Recognition of a cupredoxin domain by a designed minibinder

A histidine flanked by a glutamate and a proline marked the site, a patch of loops on a cupredoxin domain-containing protein from a Geodermatophilaceae bacterium. The binder was a largely helical protein of 92 residues. All structures and binding effects described here were computed rather than measured, and may be mistaken.

Target sequence: MLVGCGGGGGEDTGGDDGEAAGTITIADFAYGEPLTVAPEALIRVVNEDSASHDVDATDGTSFNTDLLGQGEELTFNAPSEEGTYDFTCSEHPQMSGQLIVAA

Starting binder: QKVRPPRKPTAQEYAWLARVVYELIVGDFSESERQVRDLTISIKRFGLDVLLPYLRRMEDYVRRGDEIGMRIVAIRMYREVLRIYEEFLRNQ

Backbone model:
């Protein structure tokens, strides 16, 4: 199952958007606690800040979402390889989060 | 990396900038190198080039391990951020 290699698209990483394995809620310039999901799991992102944010893997390749304005949502698929993936906001690099991929 | 033209910060982003600069004043010096690098990215994105000299000076102090010098510059930057933020709010 080749999930799309869309290195910049948040909503187009394929997967079923009917039920997410987890949600990253962005508020007050923070991503919240690390999410642990299975490989390739569908992840929902919701931005509650008035500032725009994205979810951008620090390795530069594993996932990148579009910017989300206030109240906007999108989904993306977790990486296929197990591990811990740090991410940040491209607009606010001080913001950091972790995605844990474990079967 | 995403490439976007510079844009003015929102009110929430000005408040956030003040918090981030405050953390350079009171936070853990071992984090300062990363914090200055990350903040430089945001300052360029916001088109706040007037603040870049503060960041370059802080970077230089951090490279030399000069915590006091870095924090003095951070205090000056904090005051300037607050001044700019106040001016932004006045012009809303």
């Amino acid at each position: 199952m080749l999930v799309g290699c869309g290195g910049g698209g948040g909503e187009d990483t394929g997967g079923d958007d009917g039920e997410a394995a987890g949600t990253i809620t962005i508020a007050d310039f923070a991503y919240g606690e690390p999410l642990t999901v299975a490989p390739e799991a569908l992840i929902r992102v919701v931005n509650e800040d008035s500032a725009s944010h994205d979810v951008d893997a620090t390795d530069g390749t594993s996932f990148n979402t579009d910017l989300l304005g206030q109240g906007e949502e999108l989904t993306f698929n977790a990486p296929s390889e197990e591990g811990t993936y740090d991410f940040t906001c491209s607009e606010h690099p001080q913001m950091s989060g972790q995605l844990i991929v474990a079967a | 990396q995403k490439v976007r033209p510079p844009r003015k910060p929102t009110a929430q982003e000005y408040a956030w900038l003040a918090r981030v600069v405050y953390e350079l004043i009171v936070g853990d010096f071992s984090e300062s190198e990363r914090q200055v690098r990350d903040l430089t990215i945001s300052i360029k994105r916001f088109g706040l080039d007037v603040l870049l000299p503060y960041l370059r000076r802080m970077e230089d102090y951090v490279r030399r391990g000069d915590e006091i010098g870095m924090r003095i510059v951070a205090i000056r930057m904090y005051r300037e951020v607050l001044r700019i933020y106040e001016e932004f709010l006045r012009n809303q």

In the starting model, the binder's first helix lay against that histidine, H92, and target F29. Its second helix met target E91, P93 and Q94, while its N-terminal loop reached target D54, L67 and E91. Each round introduced mutations into the template, meaning the best binder so far.

Round 1. With the starting template as the baseline, R45M lowered predicted affinity. The helix 2 arginine had both packed against target E91 and formed a salt bridge with it. Methionine kept only the packing, which suggested that the charge mattered. The template kept R45.

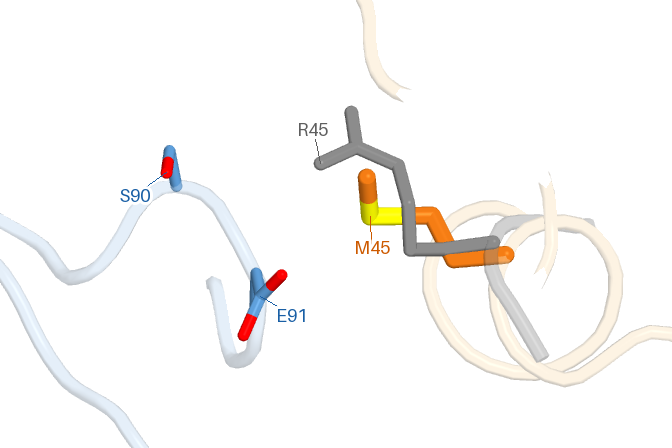
R45M beside target S90 and E91, with the old side chain in gray, the new one in orange and target residues in blue. Dashes in these pictures mark polar contacts in a single prediction; the text follows the consensus of the predictions, so the two can differ.

Round 2. When the binder took on I41V, K44R, V62A and G69S, its predicted engagement was enhanced, and this variant became the template. In helix 2, valine lay against target P93 as isoleucine had. Positions 44, 62 and 69, in helices 2, 3 and 4, had no lasting contact with the target before or after. The contacts neither explained the gain nor singled out a mutation.

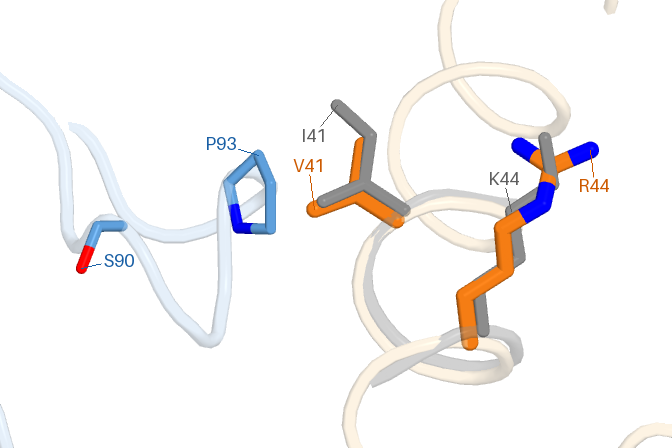
I41V and K44R, with target S90 and P93.

Round 3. Binding was computed for the K2I, R4Y, R45E and F46H variant, and the result was a loss relative to the template, which was retained. The loop mutations at 2 and 4 removed salt bridges to target D54 and E91, although tyrosine still met L67. In helix 2, H46 rested on target H92, while E45 put a negative charge beside target E91. Poorer charge matching plausibly contributed, but no mutation was isolated.

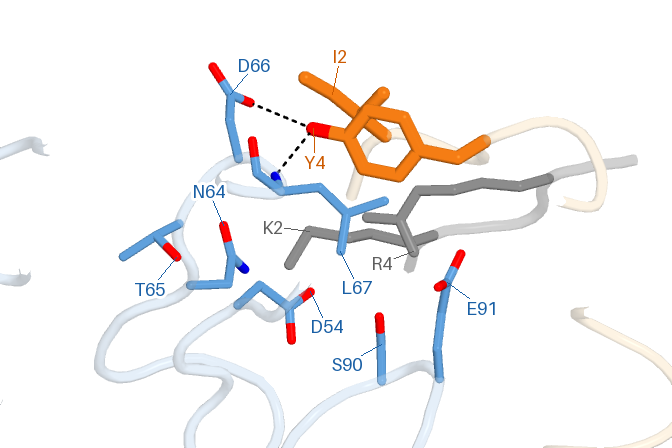
R4Y and K2I, with target residues including D54, T65, L67 and E91.

Round 4. The W16K variant was predicted to bind far worse and was dropped. The helix 1 tryptophan had spanned target F29, H92 and Q94, whereas the lysine variant could not be placed reliably on the target. A flexible, charged chain was presumably a poor substitute for the broad aromatic ring.

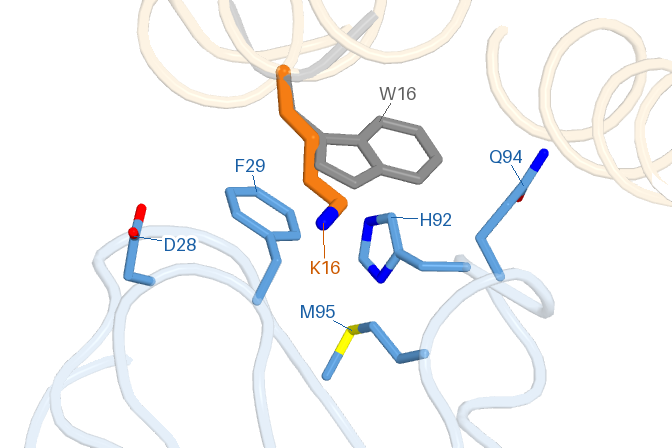
W16K overlaid on the template's pose, with target residues including F29, H92 and Q94.

Round 5. T10D was a probable impairment in the model and was not kept. Threonine, in the loop before helix 1, had only grazed target S50 and A51. Aspartate hydrogen-bonded to S50 and the A51 backbone, while binder V20 lost its packing against target Q94. The new bonds may not have repaid the cost of stripping water from a carboxylate.

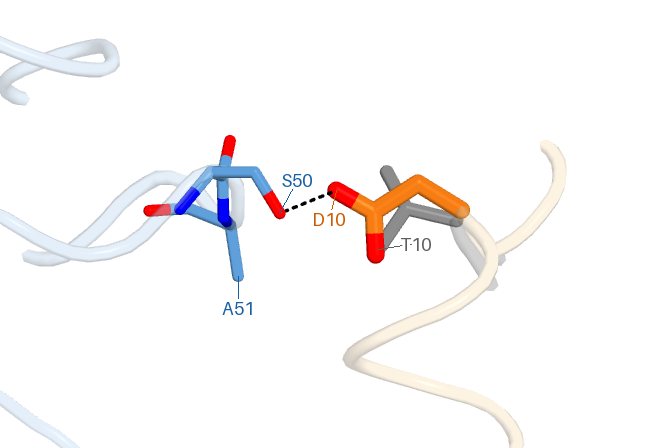
T10D beside target S50 and A51.

Round 6. D38N was predicted to bind more tightly than the template and replaced it. The helix 2 aspartate had lain against target P93 and Q94. Asparagine kept only P93, and binder W16 also lost its Q94 contact in this model. Added contacts therefore could not explain the gain, but shedding a negative charge near an acidic site may have helped.

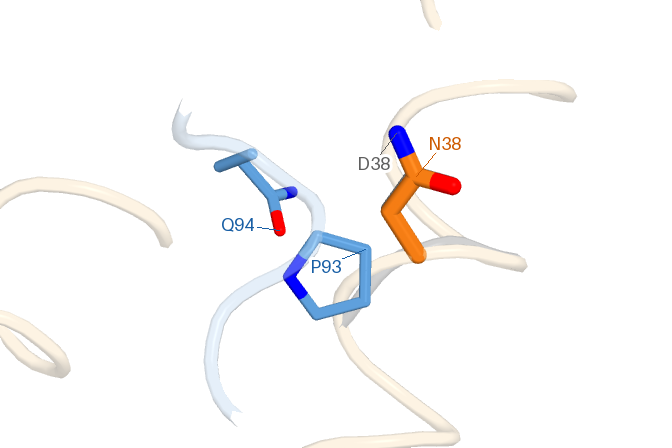
D38N beside target P93 and Q94.

Round 7. Against the template, T10V, V41F, S42H and R45K together sharply lowered predicted affinity and were set aside. T10 had skimmed target S50 and A51, V41 had covered target P93, and S42 and R45 had held the backbone and side chain of target E91. The variant had no dependable bound arrangement. Larger residues on helix 2 may have crowded the interface, though the cause remained unresolved.

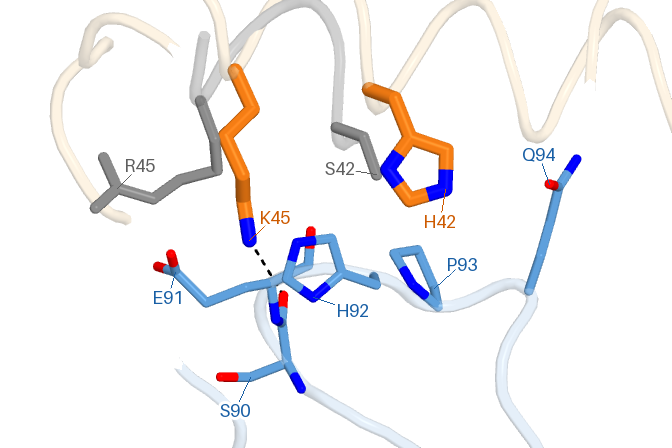
S42H and R45K, with target residues S90 through Q94.

Round 8. When the binder took on V41I, its predicted engagement was essentially preserved, and the template kept valine. Both branched side chains packed against target P93, and binder E13 gained packing against target H92. This reversal suggested that I41V alone had contributed little in round 2.

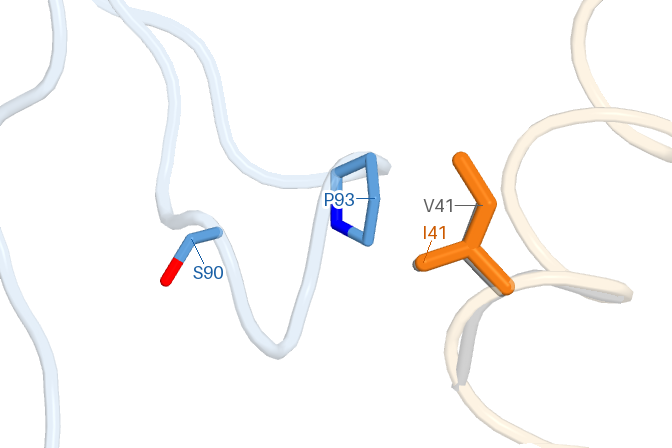
V41I beside target S90 and P93.

Round 9. Binding was modelled for R4M, R7K, L39D and F46L together, and the result was a large loss, leaving the template unchanged. M4 gave up arginine's contacts with target L67 and E91, while K7 preserved a salt bridge to E91. In helix 2, D39 gained a hydrogen bond to target Q94, and L46 lost a faint contact with target H92. Losing R4 was a plausible but unproven cause.

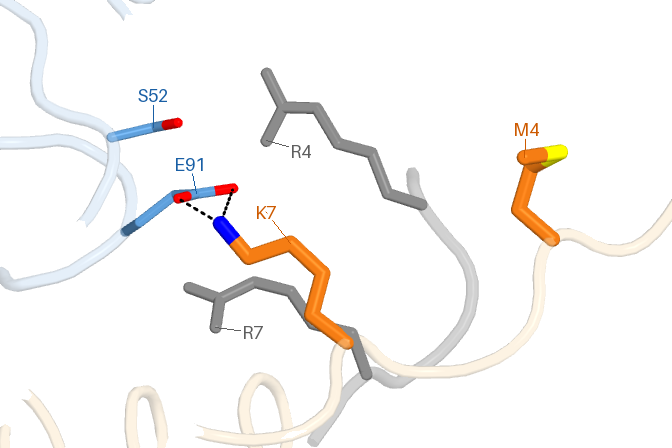
R4M and R7K with target S52 and E91, the old binder overlaid on the new pose.

Round 10. The R19V variant was expected to bind less well and was discarded. Arginine had reached from helix 1 to form a salt bridge with target D28. Valine, short and uncharged, made no persistent contact, so the missing ion pair probably accounted for the loss.

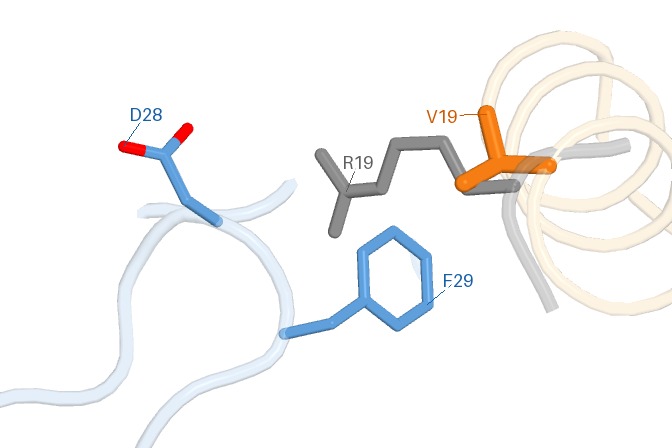
R19V, with target D28 and F29.

Round 11. L39A made no clear difference to predicted binding, and leucine stayed. Both side chains merely brushed target Q94, consistent with a peripheral position on helix 2 where bulk added little.

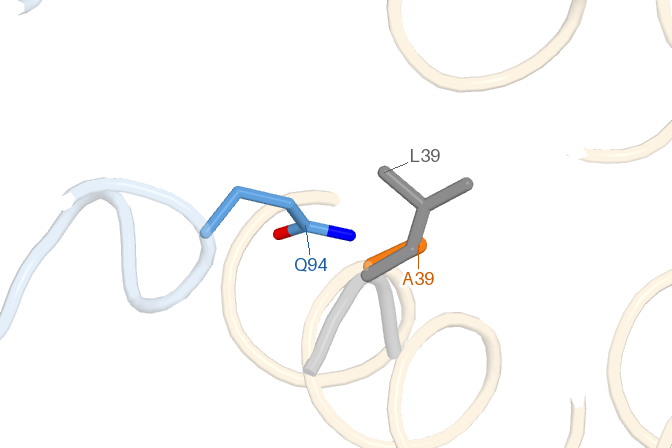
L39A beside target Q94.

Round 12. F46Y was predicted to bind more loosely than the template and was not adopted. Phenylalanine had made only glancing contact with target H92, whereas tyrosine hydrogen-bonded to it. Binder T10 also gained a hydrogen bond to target S50, but binder V20 came away from target Q94. As in round 5, extra hydrogen bonds accompanied a poorer result.

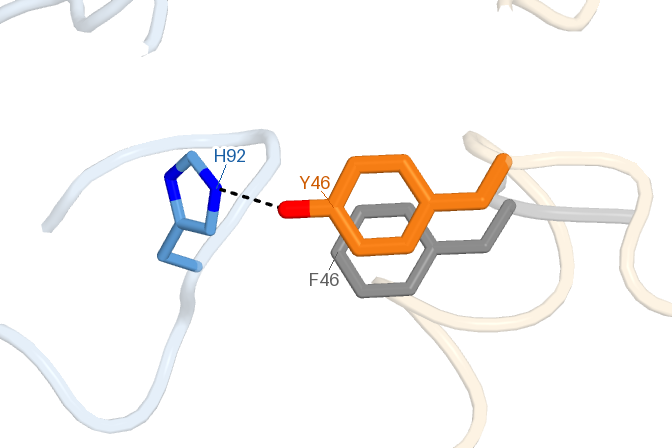
F46Y beside target H92.

Round 13. With the same template as the baseline, F46S lowered computed affinity, so phenylalanine remained. Serine had no stable target contact. Among several shifts elsewhere, binder W16 regained target Q94, V20 lost it, and binder Q12 lost its bond to the target A51 backbone. Since both a larger and a smaller hydroxyl-bearing residue fared worse, phenylalanine may have helped indirectly to seat the binder.

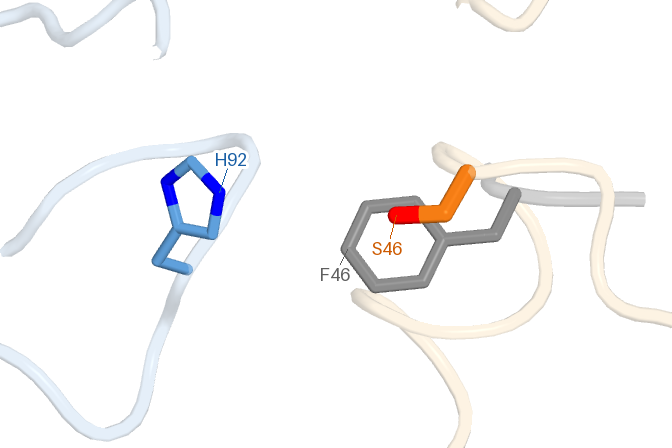
F46S, with target H92.

Round 14. When the binder took on T10V alone, its predicted engagement was enhanced, giving a new template. Valine packed against target A51, which threonine had only skimmed. Binder E13 also settled against target H92 and no longer lay close to the like charge of target E91. A small nonpolar group apparently suited the alanine better than threonine or aspartate did. The loss in round 7 thus probably involved the other mutations.

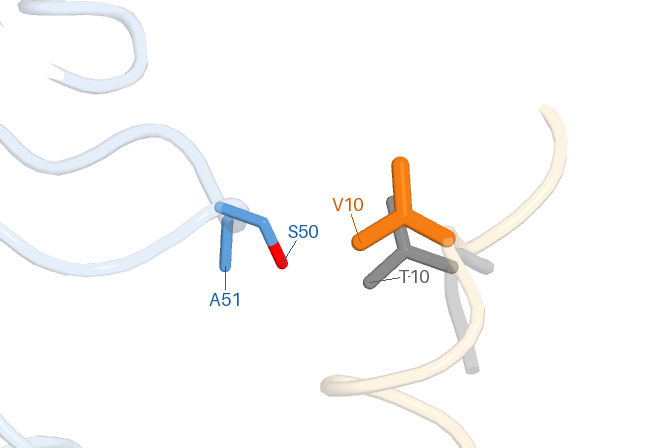
T10V beside target S50 and A51.

Round 15. Binding was computed for W16Q, and the result was a large loss relative to the template, which kept tryptophan. Without the ring across target F29, H92 and Q94, no credible binding position emerged. Neutral glutamine had now fared like lysine, pointing to the missing aromatic surface as the shared cause.

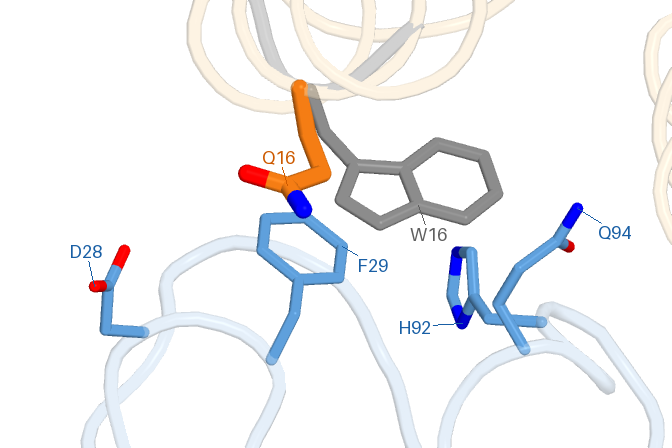
W16Q overlaid on the template's pose, with target D28, F29, H92 and Q94.

Round 16. The variant carrying R4M, R7M, R19F and F46L was predicted to bind much worse and was rejected. Replacing the arginines removed salt bridges to target D54, E91 and D28. The methionines made only marginal contact, and F19 and L46 made none that lasted. Nonpolar side chains seemed unable to serve these acidic partners, although the share of each mutation was unknown.

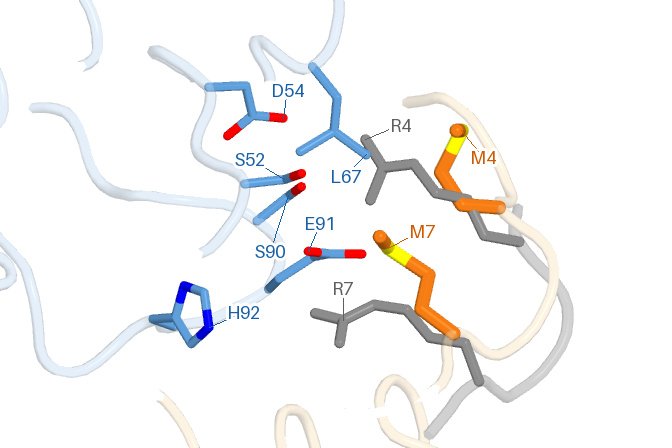
R4M and R7M, with target residues including S52, D54, L67 and E91.

Round 17. R4M, V10A, Q12H and R19M together were a severe predicted impairment, and the template stood. Q12, in helix 1, had packed against target F29 and D49 and hydrogen-bonded to D49, S50 and the backbone of S50 and A51. It was replaced along with two salt-bridging arginines and the valine that met A51. The resulting complex was too uncertain to reveal which change mattered most.

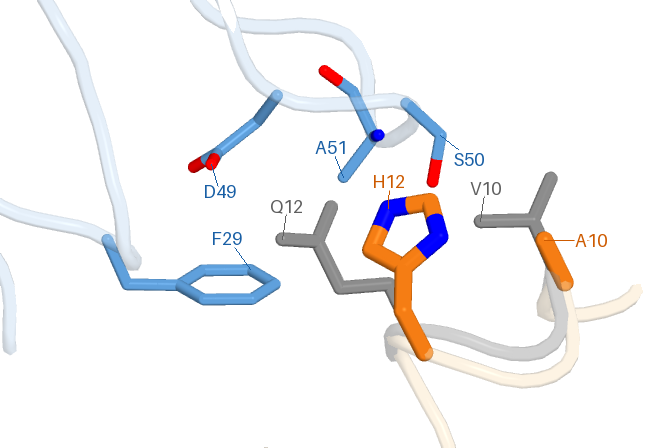
Q12H and V10A overlaid on the template's pose, with target F29, D49, S50 and A51.

Round 18. E13K was predicted to bind far more loosely than the template and was abandoned. The helix 1 glutamate had fitted against target F29, A51 and H92 and hydrogen-bonded to the histidine. The lysine variant found no convincing placement. Despite the acidic residues elsewhere in the site, this spot appeared to need a hydrogen-bond acceptor, which a charged lysine side chain could not supply.

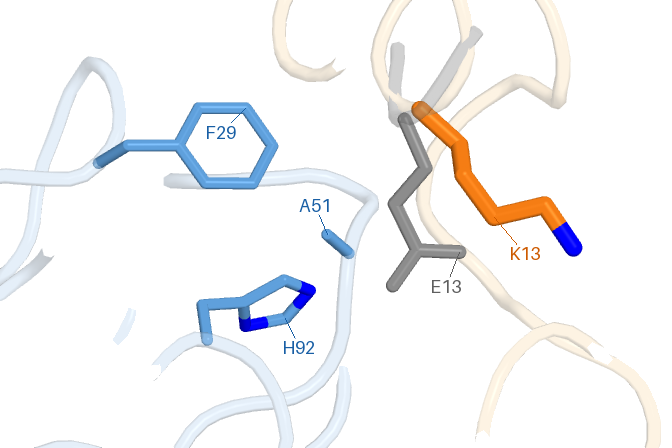
E13K overlaid on the template's pose, with target F29, A51 and H92.

Round 19. Relative to the template, E13D lowered predicted affinity, and glutamate was retained. Aspartate kept the hydrogen bond to target H92 but lost the packing against F29, A51 and H92. Binder Q12 gained packing on target A51, but R4 lost its bridge to target E91, and V20 and Q35 lost contacts with target Q94. Glutamate's extra methylene seemed to provide useful reach and surface.

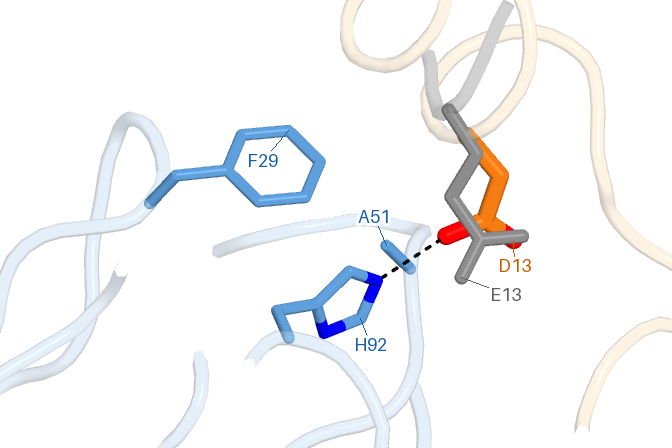
E13D beside target F29, A51 and H92.

The best design was the template from round 14, carrying T10V, D38N, I41V, K44R, V62A and G69S. It was predicted to bind far better than the starting binder, with a confidently modelled interface in which W16 and N38 both touched target Q94 again.

Final binder: QKVRPPRKPVAQEYAWLARVVYELIVGDFSESERQVRNLTVSIRRFGLDVLLPYLRRMEDYARRGDEISMRIVAIRMYREVLRIYEEFLRNQ

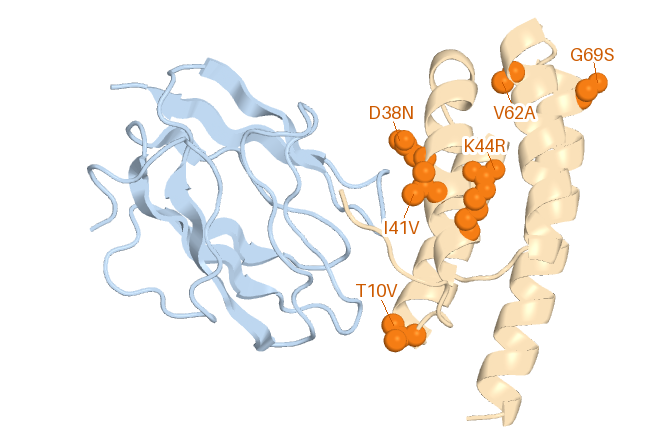
The final complex, with the target in pale blue, the binder in pale orange and side chains that differ from the start as orange spheres.

The predictions favored a binder centered on helix 1, with tryptophan at 16 across target F29, H92 and Q94, and glutamate at 13 reaching H92. Binder Q12 bonded to the target loop from D49 to A51, though it was never tested alone. Around this center they favored arginines at 19 and 45, facing target D28 and E91. Combined mutations also supported keeping the basic loop residues K2, R4 and R7 opposite target D54 and E91.

At the edges, the models preferred nonpolar valine at 10, neutral asparagine at 38 and phenylalanine at 46, and accepted valine or isoleucine at 41 and leucine or alanine at 39. They argued against removing the ring at 16, shortening or reversing the charge of the acid at 13, exchanging salt-bridging arginines for nonpolar residues, and adding polar groups at 10 or 46 merely to gain a hydrogen bond.